# Minibinder substitutions against a CBS domain-containing protein

The target was a CBS domain-containing protein from Alphaproteobacteria.

Target sequence: MSRDVEFIEAHASAQDAAILMGEIEVGALPVGTAERLDGIVTDRDLLYRVVARGRDPSTVSVKEVASRPVLTCGPEDTLRVAMDLMIANYVRRLPVVDGAGAVVGWLTLADISRHLLVEDAALQSVLQALTEGSEGP

Starting binder sequence: SEAARLQARLDEAFRRLEEVEAQIRRASSFLERIELGDREFDVAAEIWDLYQRLEAAVERELRERRAQ

Predicted complex (target, then binder):
Amino acid sequence: MSRDVEFIEAHASAQDAAILMGEIEVGALPVGTAERLDGIVTDRDLLYRVVARGRDPSTVSVKEVASRPVLTCGPEDTLRVAMDLMIANYVRRLPVVDGAGAVVGWLTLADISRHLLVEDAALQSVLQALTEGSEGP
Amino acid sequence: SEAARLQARLDEAFRRLEEVEAQIRRASSFLERIELGDREFDVAAEIWDLYQRLEAAVERELRERRAQ
């Protein structure tokens, strides 16, 4: 889970959002503040709602193009729940919001996938232990 | 074994995930990043599918061992 969440203000331009996405190498940004999540703006939002419409990205606000409702998970949700949610909804990033509504983190599909790599090694250890003494090339 | 074959496919999928992420870091255009992000999603979804299938295969092999 990423604890250094970069927000974009709702009245920032779509151009600012695109620049920030490129700088921090993400396809989505939380809109608002750590205390109040107002929405999510994605690279697809920018593509379809600004570029495809022939609009000047420096004149279009993030608020105008951001997606709602915001898909989130809680800090107590398992990685399985988060992975299922992200895949079912075609999102690569998921805000982690506590009971007070504060954004406490940011999950990425890549980070969860890497965590599965560690658990995969544990599964192989179990399999190898169960077949110990009966396996060999 | 089925678990070994699934593990090999999972390892390959993780390598592809790393490659896609490297391509995203090198990407110079907005449209290229969107396409690569779609690929990243597809690879991660494949990883999740393979992981779940691997878990099932390991459980099945454990069950067979207990039956001996």

Structures and outcomes alike came from a prediction model, and nothing was measured in the lab.

## Along the binder's second helix

Round 1 combined I34F, W48F and L54G, and the variant ranked lower than the starting design. Binder Phe34 kept the same neighbours as isoleucine, and position 54 had hardly reached the target. Binder Phe48 still lay against target Arg80, Met83 and Asp84, but traded Leu116 for Ile87 and lacked the ring NH that tryptophan offered to Asp84. Losing that hydrogen bond may have contributed, though no substitution was isolated.

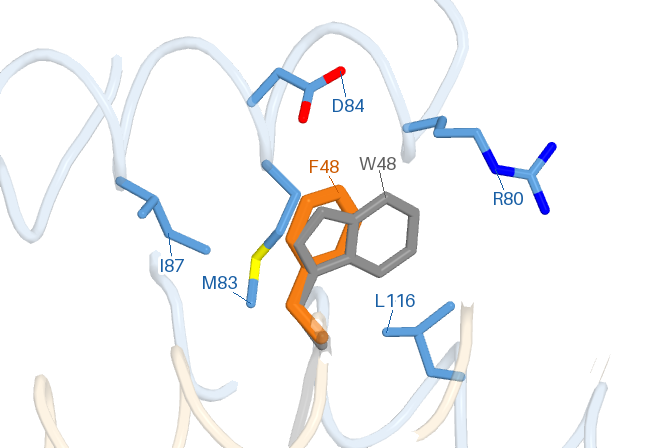
W48F, with the old side chain in gray, the new one in orange, and target Arg80, Met83, Asp84, Ile87 and Leu116 in blue. In every panel, a dashed line is a polar contact in that particular model; some don't hold up in repeat predictions, and the text doesn't count them.

Round 2 tried I34V, and predicted affinity was essentially unchanged. The shorter side chain stayed against target Asp43 and Leu47 while losing Arg44, suggesting that this contact was dispensable. The starting design was retained.

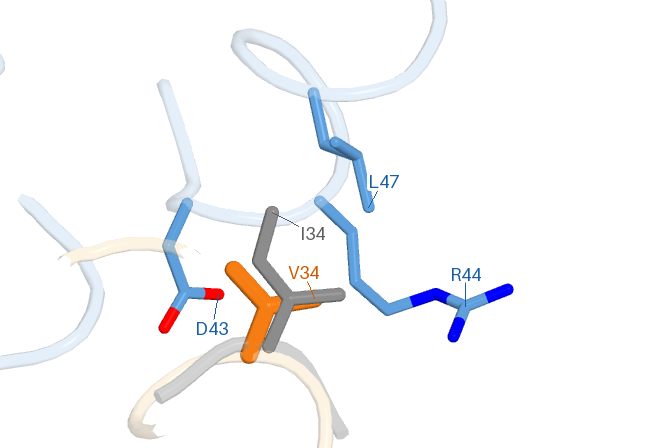
I34V beside target Asp43, Arg44 and Leu47.

In round 3, L31I, G37K and F41L were predicted to weaken binding and were dropped. Binder Ile31 still met target Leu47. Binder Lys37 formed a salt bridge with target Asp43 but brought its positive charge near target Arg92. Leucine at binder position 41 lost the ring's contacts with target Ile87 and Val91. Either repulsion or reduced hydrophobic coverage could account for the decline.

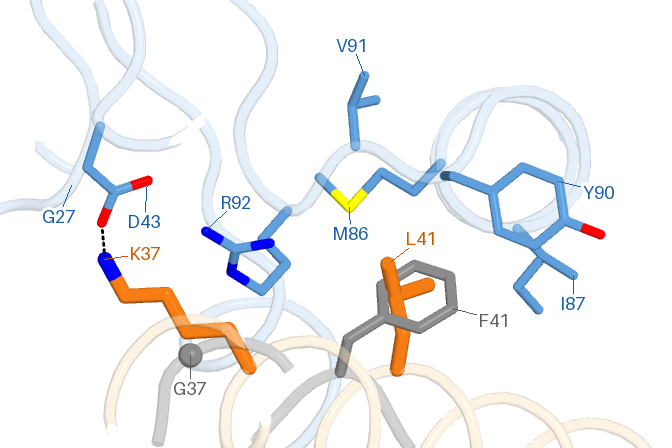
F41L and G37K with target Asp43, Ile87, Tyr90, Val91 and Arg92.

Round 4 introduced R33F, F41R and L62P, and the variant ranked far lower, with no reliable binding arrangement. Binder Phe41 had occupied a largely hydrophobic patch, and binder Leu62 had rested on target Val126 and Leu130. Arginine near target Arg92 and proline within a helix were both plausible liabilities. None of the substitutions was kept.

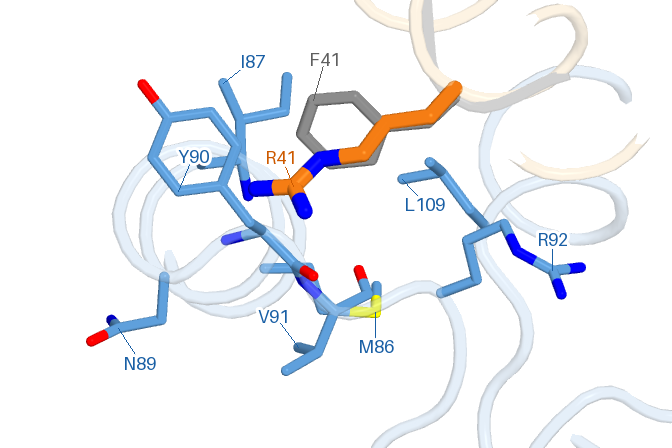
F41R, overlaid on the earlier design's pose, among target Ile87, Tyr90, Val91, Arg92 and Leu109.

R33A, in round 5, left the ranking about the same and was not adopted. Neither side chain made a lasting contact with the target, which probably explains the indifference.

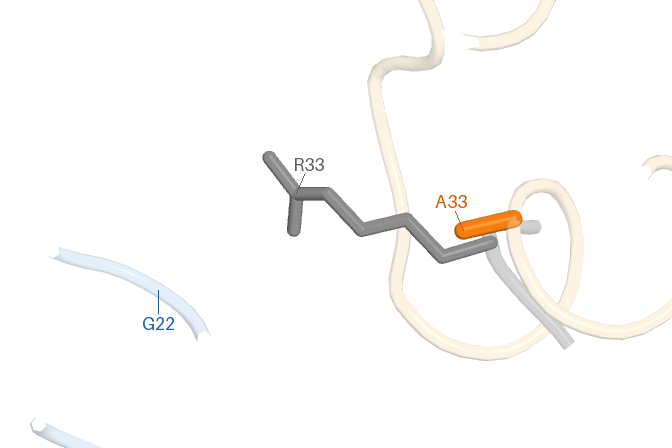
R33A shown with target Gly22.

Round 6 paired L17I with R65F, and predicted affinity held level, so the starting design remained the best design so far. Binder position 17 only grazed target Ser113 either way. Binder Phe65 stayed against target Leu130 but could not make arginine's hydrogen bond to its backbone, and the bond from binder Tyr51 to target Glu119 also disappeared. Neither bond seemed essential.

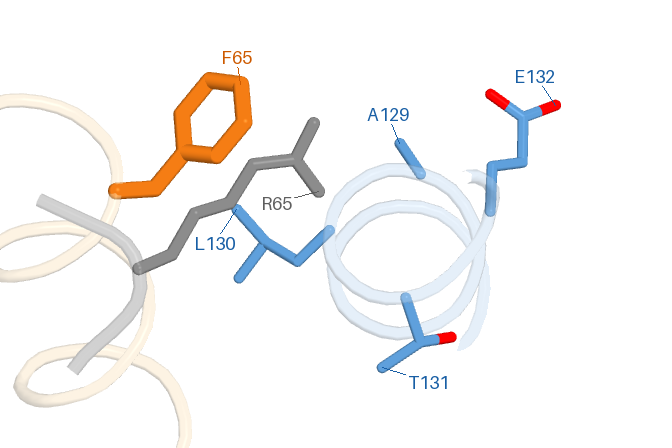
R65F beside target Ala129, Leu130, Thr131 and Glu132.

## Around target Leu117 and Leu109

Round 7 made I47G and Y51L, and predicted affinity increased. Binder Tyr51 had touched target Leu116, Glu119, Asp120 and Leu123, hydrogen bonding to Glu119, whereas leucine settled against target Leu116 and Leu117. Binder position 47 remained marginal. Target Asp120 lost a hydrogen bond from binder Gln7 and exchanged one nearby like charge, binder Asp11, for another, Glu55. The smaller side chains may have let the helix reseat against the target's leucines, though their effects were not separated. Both were carried forward.

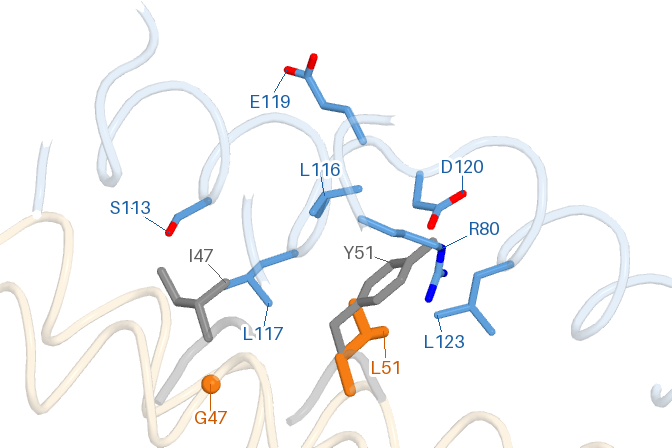
Y51L and I47G with target Ser113, Leu116, Leu117, Glu119, Asp120 and Leu123.

In round 8, F14V ranked higher and became the best design so far. Phe14, on the binder's first helix, had by then lain against target Arg114, Leu117 and Val118, while valine touched only Val118. The contacts alone did not explain the gain, although a compact side chain may have relieved crowding.

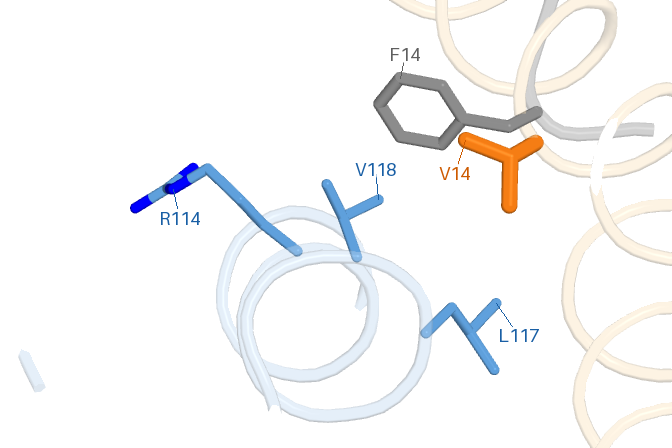
F14V beside target Arg114, Leu117 and Val118.

Round 9 combined F30M, I34V and A44I, which together were predicted to strengthen binding. Binder position 30 moved from target Ala18 and Met21 to Leu46, and binder Val34 kept isoleucine's partners. Binder Ala44 had reached only target Leu109, while isoleucine also reached Met83 and Ser113. Better filling of that mostly nonpolar space was a plausible cause, especially as I34V had been neutral earlier, but F30M could also have contributed. All three joined the best design so far.

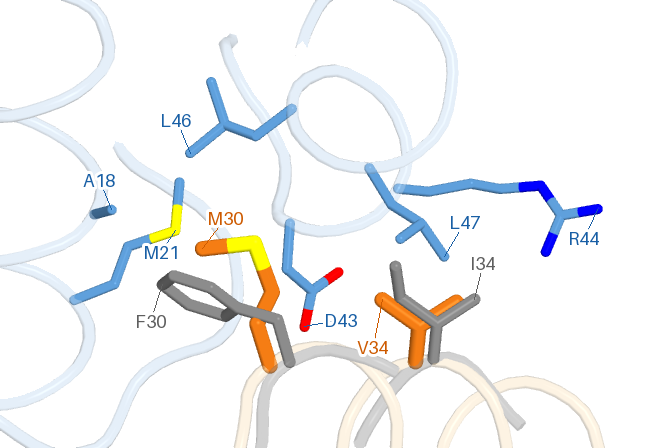
I34V and F30M with target Ala18, Met21, Asp43, Arg44, Leu46 and Leu47.

Round 10 tried S1N, W48V and L51W, and predicted affinity decreased sharply. No dependable complex emerged, and the set was discarded. Binder Ser1 had hydrogen bonded to target Ser134, binder Trp48 had spanned target Arg80, Met83, Ile87 and Leu116, and binder Leu51 had met target Leu117 and Leu123. Valine may have left a hollow that a bulky ring one turn along could not fill.

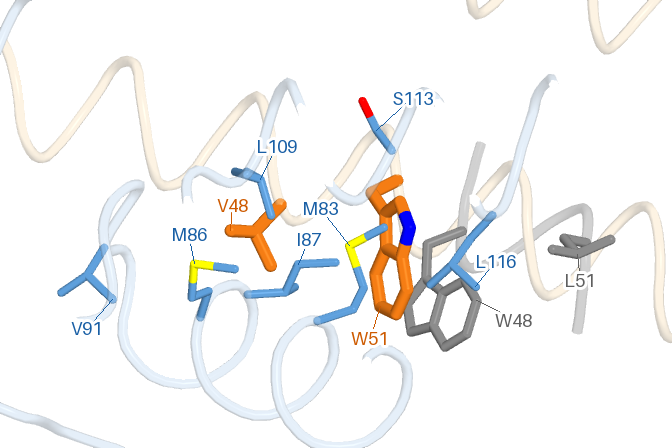
W48V and L51W, overlaid on the earlier design's pose, with target Met83, Ile87, Leu109, Ser113 and Leu116.

## Around target Arg92

E40P, in round 11, ranked far lower and was dropped. The binder could no longer be placed with confidence. Proline removed the salt bridge from binder Glu40 to target Arg92 and probably disturbed the helix as well, so the loss could not be assigned to charge alone.

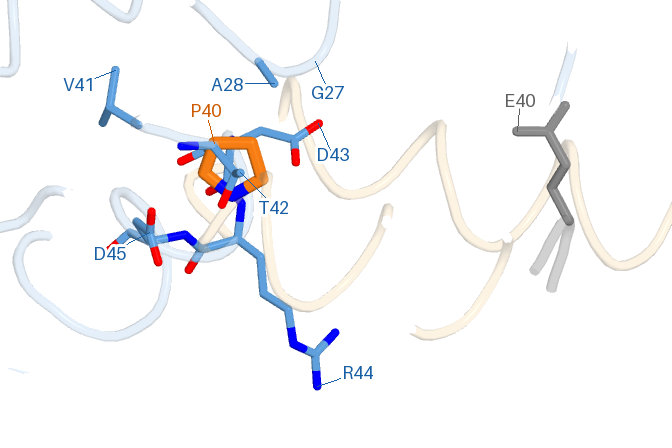
E40P, overlaid on the earlier design's pose, with target Val41, Thr42, Asp43, Arg44 and Asp45.

Round 12 brought L17N, G37V and G47E, which were predicted to weaken binding greatly and were not kept. The modelled arrangement was uncertain. Binder Leu17, Gly37 and Gly47 had only brushed target Ser113, Arg92 and Leu117, respectively, so lost contacts explained little. Added bulk at position 37, or polar groups in nonpolar surroundings, may have been responsible.

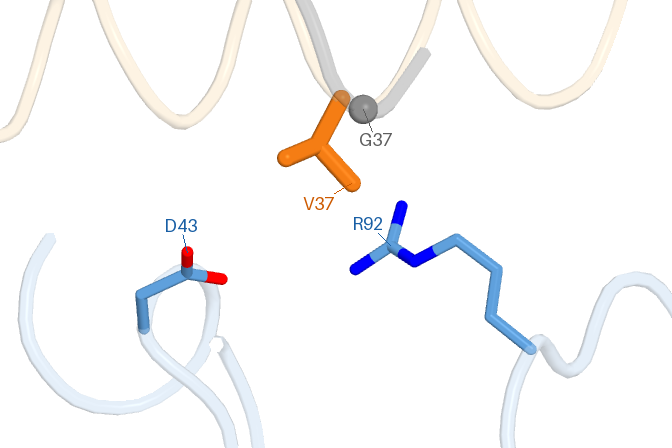
G37V with target Asp43 and Arg92.

## Around target Leu127

With L54F in round 13, predicted affinity stayed about the same. The ring kept leucine's contact with target Leu127 and added Gln124 and Gln128. Meanwhile, binder Glu55 parted from target Leu123 and binder Val58 from target Leu130, so gains and losses may have cancelled. The binder kept Leu54.

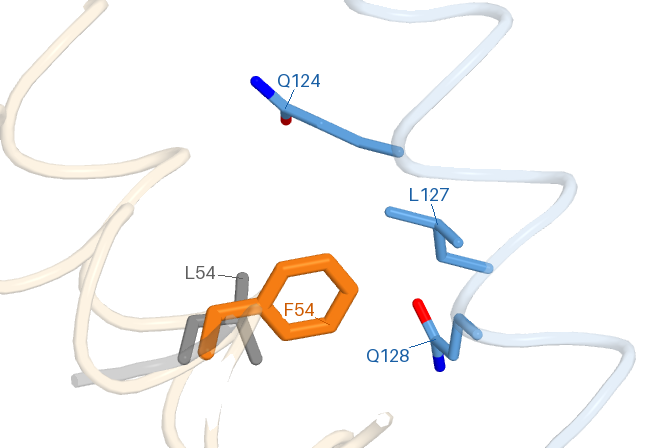
L54F beside target Gln124, Leu127 and Gln128.

## Around target Met83 and Ile87

Round 14 tested W48L, which ranked far lower than the best design so far. Leucine touched target Met83 and Leu117 but gave up Arg80, Ile87, Leu116 and the hydrogen bond to Asp84. Binder Ile44 also lost target Met83. This single substitution suggested that hydrophobicity alone was insufficient, and that the site favored tryptophan's broad ring and hydrogen bond donor. Tryptophan stayed.

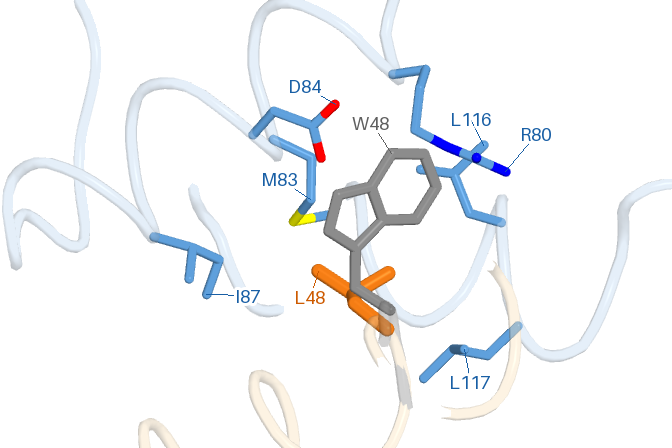
W48L among target Arg80, Met83, Asp84, Ile87, Leu116 and Leu117.

In round 15, G37R, W48L and Q52K produced a large decrease in predicted affinity and were set aside. New salt bridges joined binder Arg37, Lys52 and Asp38 to target Asp43, Asp84 and Arg92, respectively, although binder Arg37 also approached the like charge of target Arg93. Binder Leu48 again lacked target Arg80, Leu116 and the bond to Asp84. The added charge pairs apparently could not make up for the tryptophan.

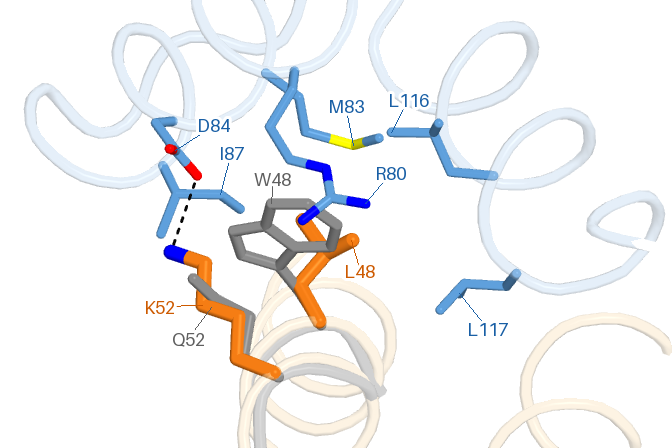
W48L and Q52K with target Arg80, Met83, Asp84, Ile87, Leu116 and Leu117.

Round 16 made I44V, which was predicted to weaken binding substantially and was rejected. Binder Ile44 had bridged target Met83, Leu109 and Ser113, and with one carbon fewer no trustworthy placement remained. Shorter reach may have mattered, but earlier designs had tolerated alanine here, so size alone did not explain so large a fall.

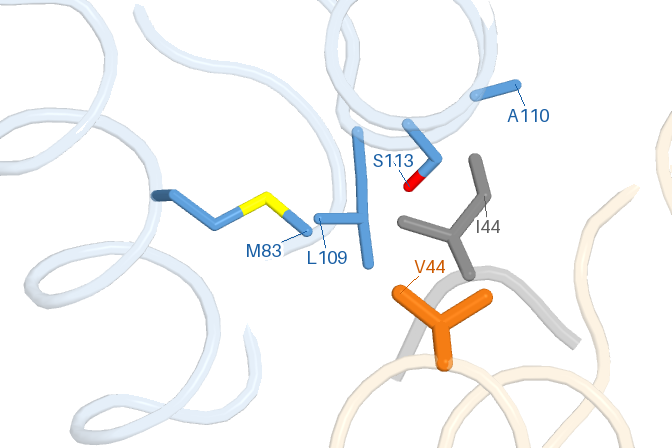
I44V with target Met83, Leu109, Ala110 and Ser113.

Round 17 paired A45G with E61P, and the variant ranked far lower, its position on the target unresolved. Binder Ala45 had touched target Ile87, and binder Glu61 had touched target Leu130. Glycine and proline both tend to destabilize helices, so either could have undermined the main binding helix. Neither was carried forward.

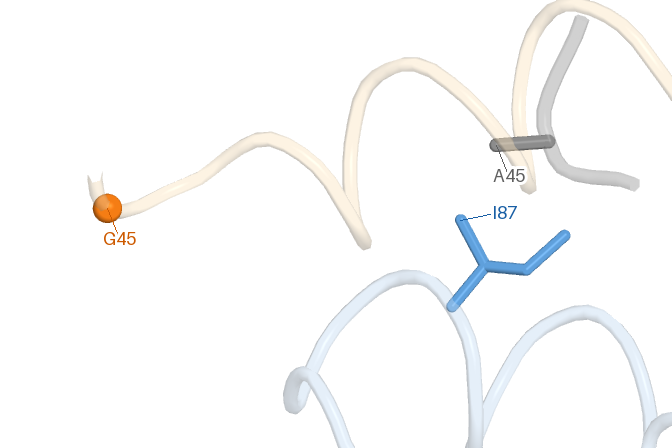
A45G, overlaid on the earlier design's pose, beside target Ile87.

Round 18 combined V14A, L31T and F41Y, and predicted affinity decreased. Binder Ala14 scarcely reached target Val118, while binder position 31 stayed at the fringe of target Leu47. Binder Tyr41 kept phenylalanine's partners and added a hydrogen bond to the backbone of target Ile87. Reduced packing at position 14 or the cost of burying a hydroxyl may have outweighed that bond. The set was not adopted.

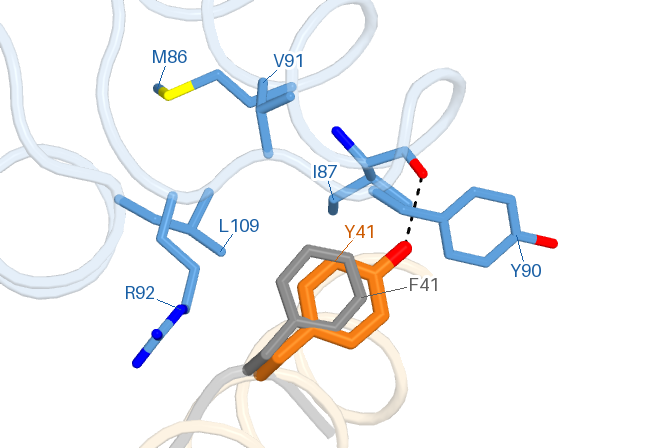
F41Y among target Met86, Ile87, Tyr90, Val91, Arg92 and Leu109.

## The whole interface

The best design overall carried F14V, F30M, I34V, A44I, I47G and Y51L from rounds 7 to 9. It ranked far higher than the start, and its interface was predicted with confidence.

Final binder sequence: SEAARLQARLDEAVRRLEEVEAQIRRASSMLERVELGDREFDVIAEGWDLLQRLEAAVERELRERRAQ

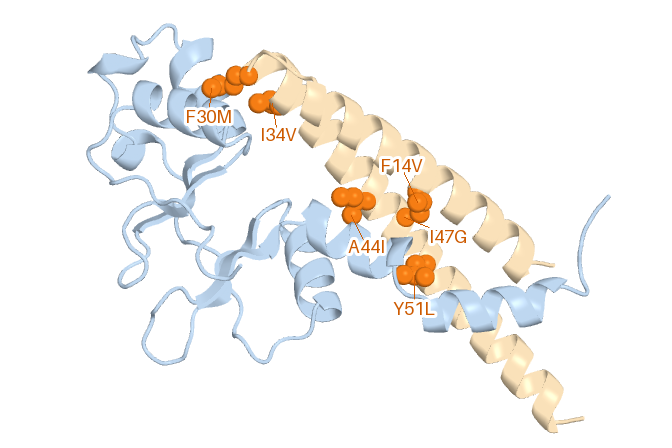
The final complex, with the target in pale blue, the binder in pale orange and the side chains that differ from the start as orange spheres.

The predictions favored an unbroken second helix with a hydrophobic centre. The clearest preferences were for binder Trp48, covering target Arg80, Met83, Ile87 and Leu116 while hydrogen bonding to Asp84, and for isoleucine over valine at binder position 44. Phenylalanine also appeared preferable at binder position 41, against target Ile87, Tyr90, Arg92 and Leu109, although alternatives were tested only in combinations.

Near target Leu117 and Val118, the predictions favored compact binder residues: Val14, and Leu51 together with Gly47. Binder Glu21, Asp38, Glu40 and Glu55 supplied acidic partners for target Arg114, Arg44, Arg92 and Arg80, respectively, and nonpolar binder Leu54, Val58 and Leu62 covered target Leu127 and Leu130. Binder positions 33, 34, 54 and 65 tolerated some variation.

The predictions argued against shrinking binder Trp48 or Ile44 and against proline in the binding helix. Less certainly, they disfavored enlarging binder Gly37. Extra salt bridges or hydrogen bonds did not rescue variants that also gave up hydrophobic contacts.